# Mutating a minibinder against the putative HNH nuclease YajD

The target was the putative HNH nuclease YajD from Rhodobacterales.

Target sequence: MAKLCGAPGCEEVARDGFPRCPDHQAEQDARRAAQKAAAQRTPQAAAARALYADPRWMRAARGFLARHPLCVDCLELGVVEPATDVDHVTPHKGDGALFWDRGNWQPLCHRCHSRKTAREVWHGG

Starting binder sequence: MSSQTKDSIKELKKELQAPLSDESGGNSKARKHFEIIFKSVDYIEENPDPDTDEELKRLRKVFEKLKKQ

All structures and effects on binding were computed by a predictive model, not measured.

## Tyr43Ile, Glu55Pro and Val62Phe

In the starting binder, Tyr43 lay against target Ala66 and Arg67, Glu55 touched target Arg67 and hydrogen-bonded to His68, and Val62 met target Leu70 and Leu75. Computed binding went down sharply when all three were replaced, and no reliable complex emerged. Proline may have disturbed the binder's third helix, although its effect was not isolated.

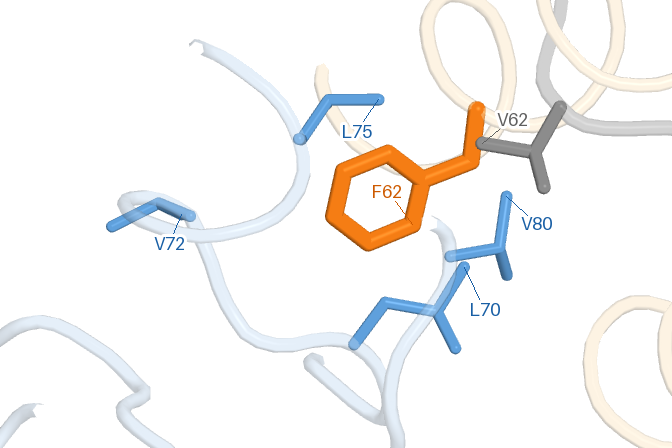
Val62Phe near target Leu70, Leu75 and Val80, with the old side chain gray, the new one orange and target residues blue. Each close-up shows one of several predicted models, with close polar atoms joined by dashes; a bond that most other predictions lack is treated as absent in the text.

## Ile36Arg and Tyr43Trp

The binder's second helix set Ile36 against target Pro69 and Pro82, and Tyr43 against target Ala66 and Arg67. This candidate scored far below the parent sequence. Its placement was uncertain, perhaps because a charged arginine suited the nonpolar proline rings poorly.

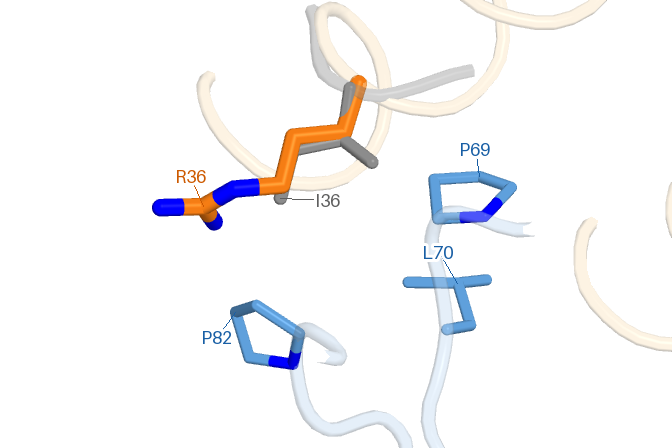
Ile36Arg beside target Pro69, Leu70 and Pro82.

## Tyr43Arg, Arg58Gly and Leu59Ala

Binder Tyr43 covered target Ala66 and Arg67, Arg58 grazed target His68, and Leu59 rested on target Pro69. The replacement was greatly inferior by the score and had no dependable binding mode. Arginine could have repelled target Arg67, while glycine could have loosened the third helix.

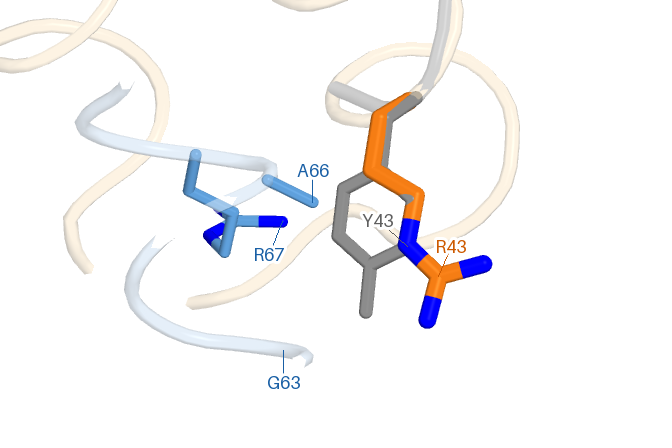
Tyr43Arg with target Gly63, Ala66 and Arg67.

## Glu55Ala and Leu66Asn

These mutations altered binder Glu55, the hydrogen-bond partner of target His68, and binder Leu66, which touched target Val80. Computed binding fell steeply, leaving the complex ill defined. Both were plausible causes: alanine's side chain cannot hydrogen-bond, and asparagine is a polar neighbour for valine.

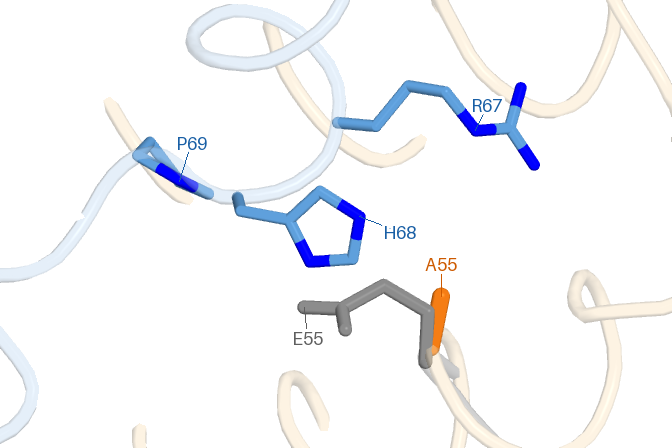
Glu55Ala, overlaid on the parent's pose, near target Arg67 and His68.

## Ser40Ala, Asp49Glu and Thr52Asp

Binder Ser40 touched target Pro69 and hydrogen-bonded to the backbone of Ala66 and Arg67. That arginine also formed a salt bridge with binder Asp49 and brushed binder Thr52. The candidate scored above the starting design and became the parent sequence.

Ala40 kept the proline contact without the hydrogen bonds, Glu49 preserved the salt bridge, and Asp52 added another to target Arg67, which no longer lay against binder Glu55. Fuller pairing of the arginine's positive charge probably helped, though no mutation was tested alone.

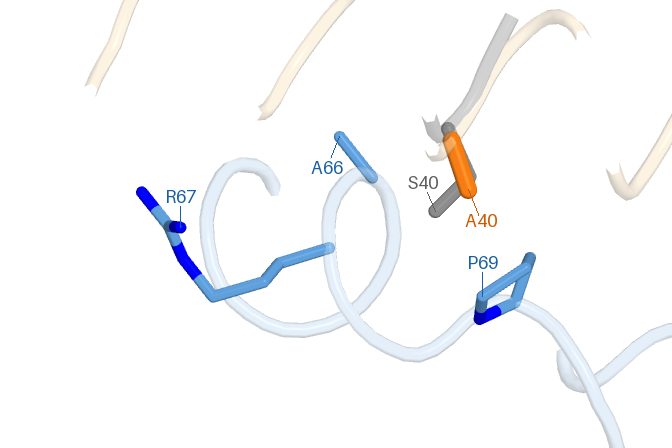
Ser40Ala facing target Ala66, Arg67 and Pro69.

## Tyr43Gln, Asn47Ser and Leu66Val

Binder Tyr43 contacted target Ala66 and Arg67, the backbone of Asn47 hydrogen-bonded to that arginine, and Leu66 met target Val80. Computed binding went down. Ser47 retained the backbone bond, but binder Gln43 and Ile44 lost touch with the arginine, and Val66 scarcely reached target Val80. Thinner nonpolar packing apparently outweighed a new contact between binder Arg58 and target Leu75.

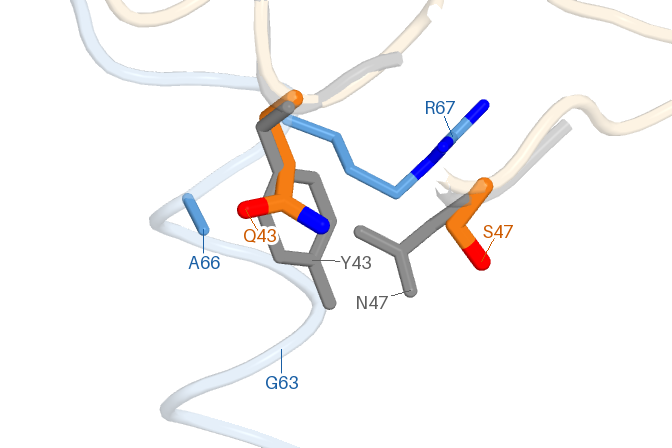
Tyr43Gln and Asn47Ser near target Gly63, Ala66 and Arg67.

## His33Trp and Ala40Tyr

Binder His33 touched target Val80 and hydrogen-bonded to its backbone, while Ala40 sat on target Pro69. With both enlarged, the candidate scored far below the parent sequence and could not be placed reliably. Tyrosine was probably too large for the space alanine had occupied.

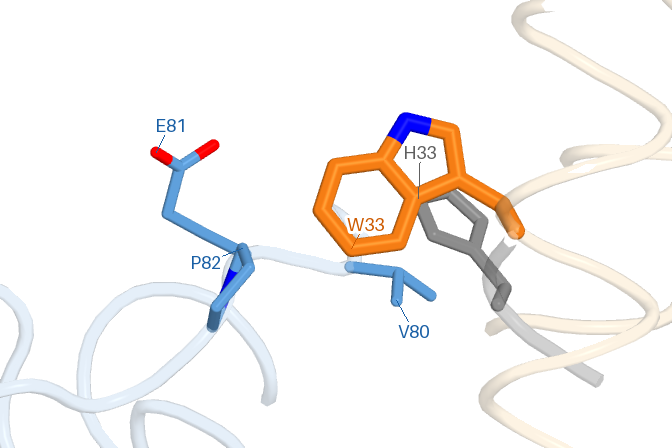
His33Trp beside target Val80, Glu81 and Pro82.

## Asp52Glu, Glu55Arg and Val62Thr

Along the binder's third helix, Asp52 paired with target Arg67, Glu55 with target His68, and Val62 with target Leu70 and Leu75. A large drop in computed binding followed the mutations. No trustworthy structure resulted, but positive charge near the arginine and a hydroxyl among leucines were both possible liabilities.

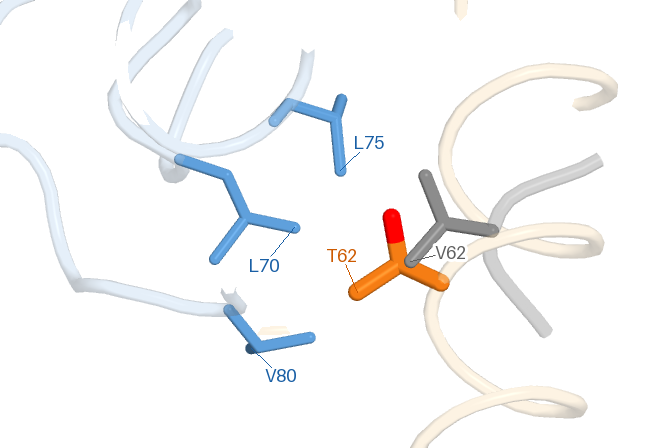
Val62Thr among target Leu70, Leu75 and Val80.

## Ala40Phe, Glu55Gln and Arg58Glu

Binder Ala40 met target Pro69 and Glu55 bonded to target His68, whereas Arg58 had no consistent partner. By the score, this candidate was much inferior. Its position was unresolved, possibly because phenylalanine held the second helix away from the target.

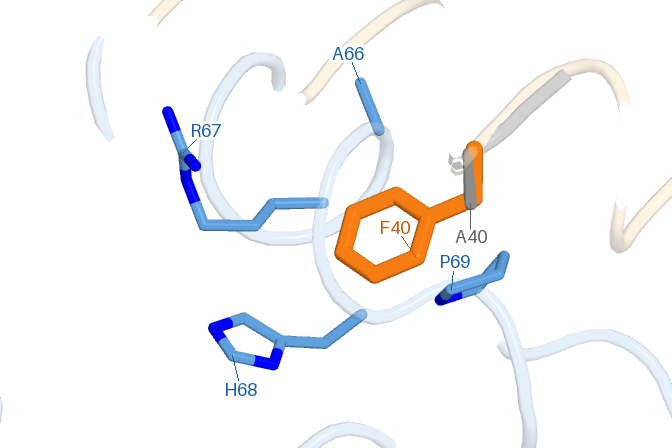
Ala40Phe, superposed on the parent's pose, with target Ala66 through Pro69.

## Glu49Leu, Glu55Asp and Arg58Ile

In the parent sequence, Glu49 formed a salt bridge with target Arg67, Glu55 bonded to target His68, and Arg58 made no lasting contact. The candidate scored lower.

Asp55 kept the histidine bond and gained salt bridges to target Arg67 and Arg102, and Ile58 reached target His68. Leu49 still touched target Arg67 but could not pair with its charge, a loss that may have outweighed the additions.

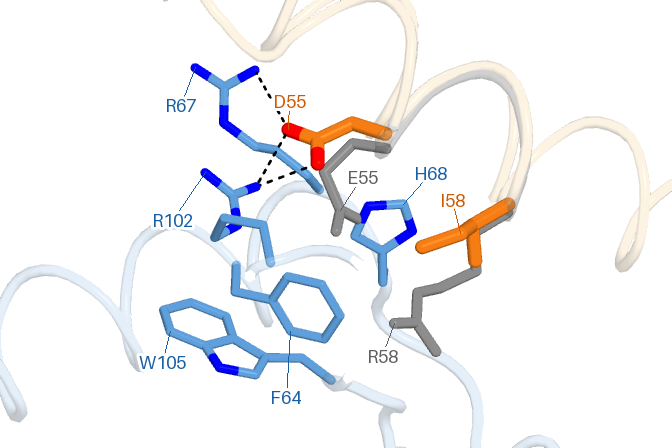
Glu55Asp and Arg58Ile near target Arg67, His68 and Arg102, with the old binder laid onto the new pose.

## Ala30Ile, Phe38Leu and Ala40Ser

Of these binder residues, only Ala40 consistently touched the target, at Pro69. Computed binding declined. Ser40 recovered a hydrogen bond to the backbone of target Ala66, and binder Tyr43 and Arg58 gained contacts, but His33, Ile36 and Leu59 each lost an interaction. Serine may have shifted the helix, although positions 30 and 38, still outside the interface, could have acted indirectly.

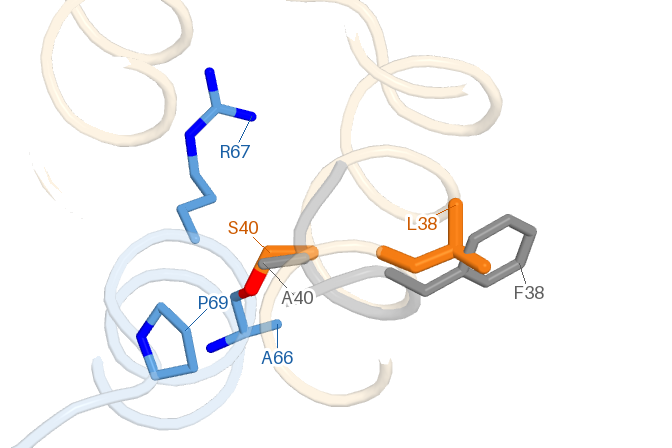
Ala40Ser and Phe38Leu with target Ala66, Arg67 and Pro69.

## Lys10Gln, Lys29Arg and Glu55Gln

Neither binder lysine had a stable target partner, while Glu55 leaned on target His68 and hydrogen-bonded to it. This candidate was superior by the score, and all three mutations were carried forward.

Gln55 retained the histidine interactions and added a hydrogen bond to the backbone of target Arg67, although binder Leu59 left target Pro69. Unlike a carboxylate, an amide can donate to a backbone carbonyl, which may explain the gain, since Gln10 and Arg29 made no persistent contacts. In the earlier Glu55Gln candidate, Ala40Phe or Arg58Glu had presumably masked any benefit.

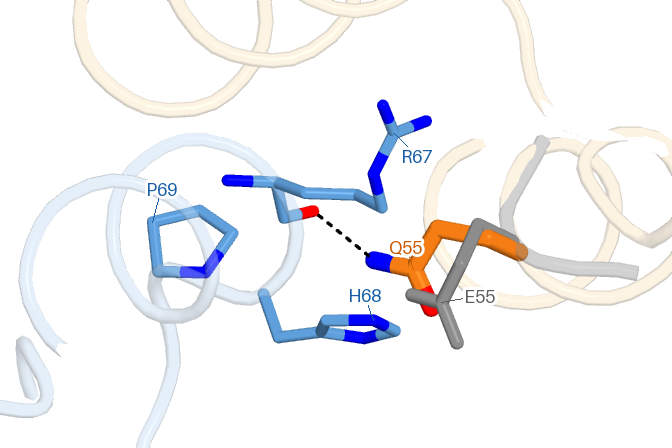
Glu55Gln beside target Arg67, His68 and Pro69.

## Ala40Val, Glu49Gln and Lys65Leu

Binder Ala40 touched target Pro69, Glu49 paired with target Arg67, and Lys65 hydrogen-bonded to the backbone of target Gly78. The candidate fell far below the new parent sequence and gave no credible complex. Crowding by valine and removal of the salt bridge were both reasonable suspects.

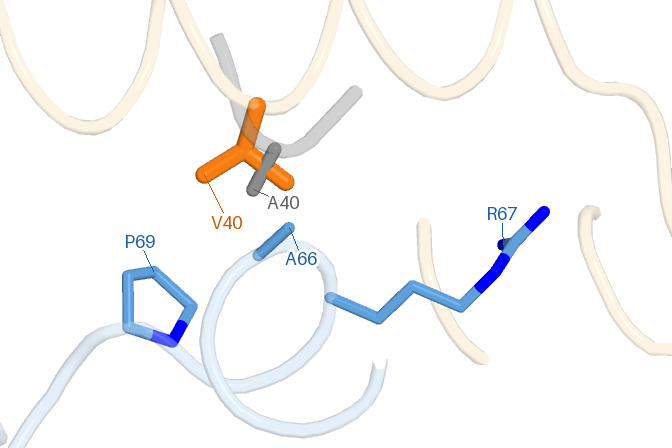
Ala40Val near target Ala66, Arg67 and Pro69.

## Ile36Tyr, Ala40Glu and Glu49Pro

Binder Ile36 nestled among target Pro69, Leu70 and Pro82, with Ala40 also on that first proline and Glu49 on target Arg67. Computed binding went down heavily, and the arrangement became uncertain. Larger, more polar side chains likely fitted the nonpolar patch badly.

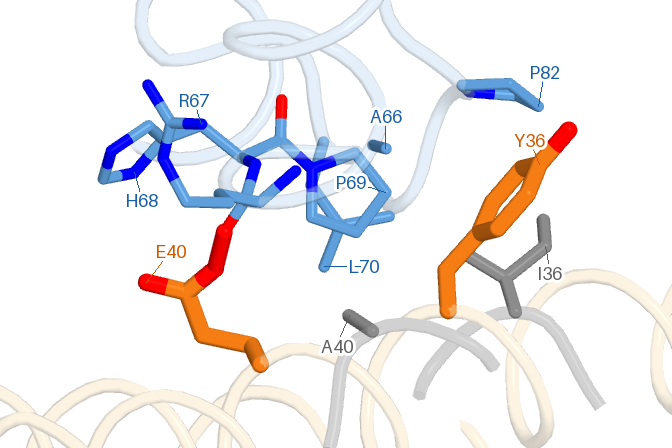
Ile36Tyr and Ala40Glu with target Arg67, Pro69, Leu70 and Pro82.

## Ile44Val, Glu49Arg and Val62Leu

Binder Ile44 and Glu49 both contacted target Arg67, while Val62 met target Leu70, Leu75 and Val80. The result was far inferior by the score, with no settled binding geometry. Reversing the charge at position 49 probably turned attraction into repulsion.

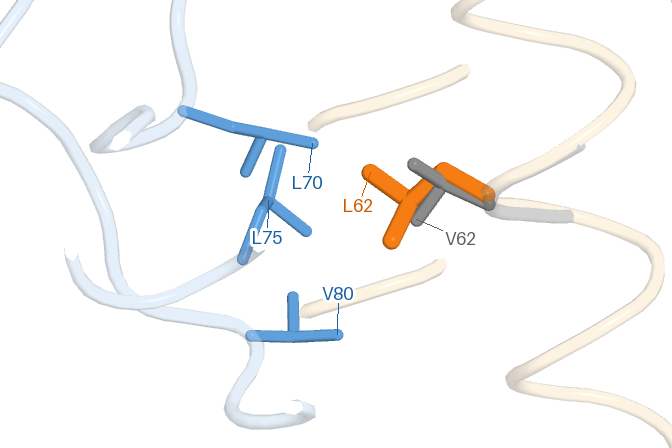
Val62Leu, overlaid on the parent's pose, among target Leu70, Leu75 and Val80.

## Tyr43Leu, Glu49Thr and Leu66Ile

Binder Tyr43 and Glu49 lay against target Arg67, and Leu66 against target Val80. This candidate scored much lower than the parent sequence and lacked a convincing placement. Depriving the arginine of both an aromatic neighbour and an acidic partner may have been responsible.

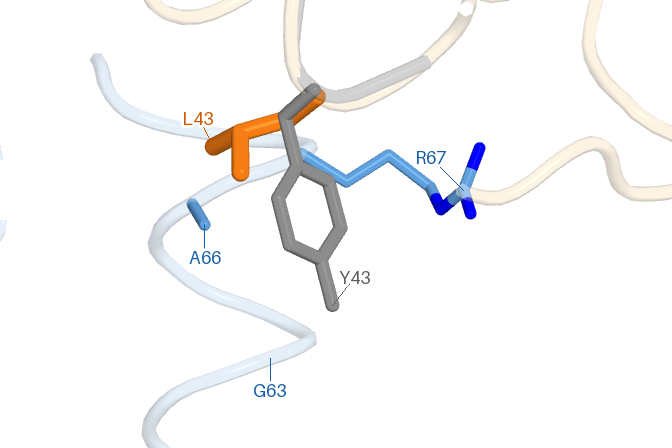
Tyr43Leu, superposed on the parent's pose, near target Gly63, Ala66 and Arg67.

## Ile36Phe and Ala40Arg

Binder Ile36 and Ala40, a helical turn apart, shared target Pro69. Computed binding dropped greatly on their replacement. The complex was not predicted with confidence, but excess bulk around the proline was a likely cause.

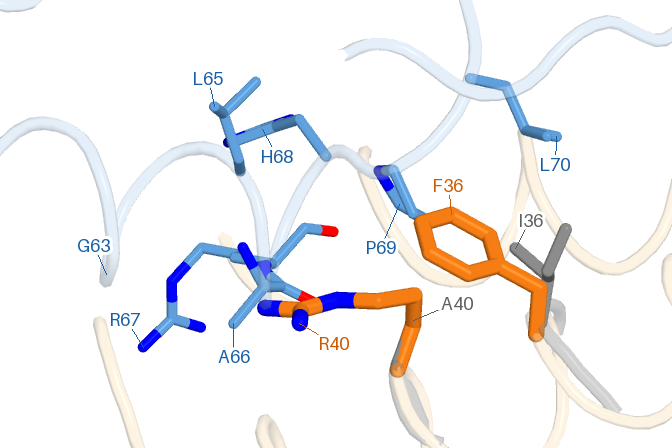
Ile36Phe and Ala40Arg with target Ala66, Arg67, Pro69 and Leu70.

## Ala40Val, Val62Gln and Leu66Lys

Binder Ala40 touched target Pro69, Val62 met target Leu70, Leu75 and Val80, and Leu66 shared that valine. The candidate scored far below the parent sequence, without a well-defined interface. Polar groups on the hydrophobic patch may have compounded crowding at position 40.

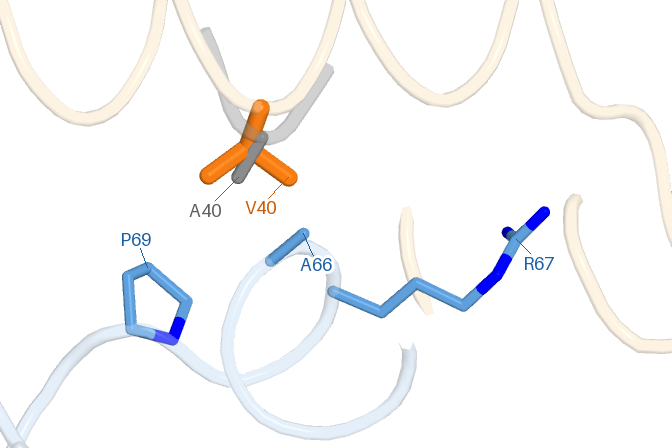
Ala40Val facing target Ala66, Arg67 and Pro69.

## His33Leu and Lys65Phe

Binder His33 and Lys65 touched target Val80 and Gly78, respectively, each hydrogen-bonding to the backbone. Computed binding went up, and both mutations were kept.

Leu33 lay against target Val80 and Pro82, Phe65 joined it on the valine, and binder Arg29 took over the hydrogen bond to that residue's backbone. Together, the mutations probably gave the valine a better hydrophobic enclosure while its backbone stayed paired.

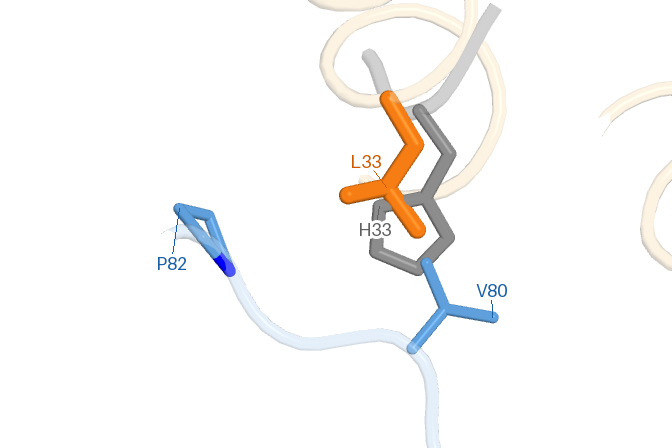
His33Leu beside target Val80 and Pro82.

## The final design and what the predictions favored

The best design combined Lys10Gln, Lys29Arg, His33Leu, Ser40Ala, Asp49Glu, Thr52Asp, Glu55Gln and Lys65Phe. It scored far above the start, with a confidently predicted interface.

Final binder sequence: MSSQTKDSIQELKKELQAPLSDESGGNSRARKLFEIIFKAVDYIEENPEPDDDEQLKRLRKVFEFLKKQ

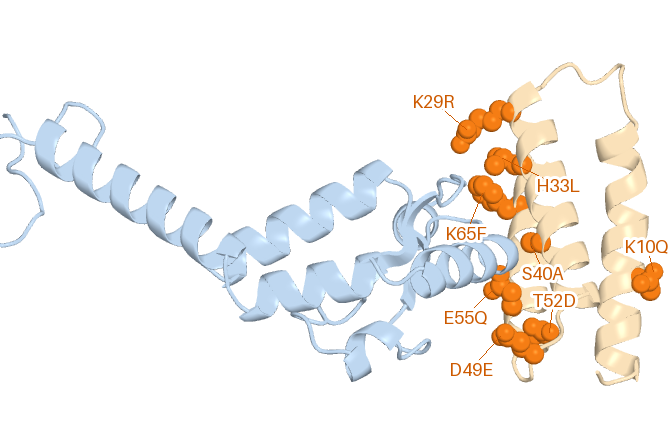
The final complex, with the target pale blue, the binder pale orange and side chains that differ from the start as orange spheres.

Around target Arg67, the predictions favored acidic binder residues at 49 and 52, packing from Tyr43 and Ile44, and a backbone hydrogen bond from position 47. An amide at binder position 55 linked the arginine's backbone to target His68.

Against target Pro69, Leu70, Val80 and Pro82, they favored nonpolar binder side chains of matching size: small Ala40, aliphatic Leu33, Ile36, Val62 and Leu66, and aromatic Phe65. Binder Arg29 complemented these with its backbone bond and a salt bridge to target Glu81.

Because mutations came in groups, individual preferences remained inferences. The predictions argued against anything larger than alanine at binder position 40, aromatic or charged residues at 36, replacement of Tyr43, loss of the acid at 49, and polar residues at 62 or 66.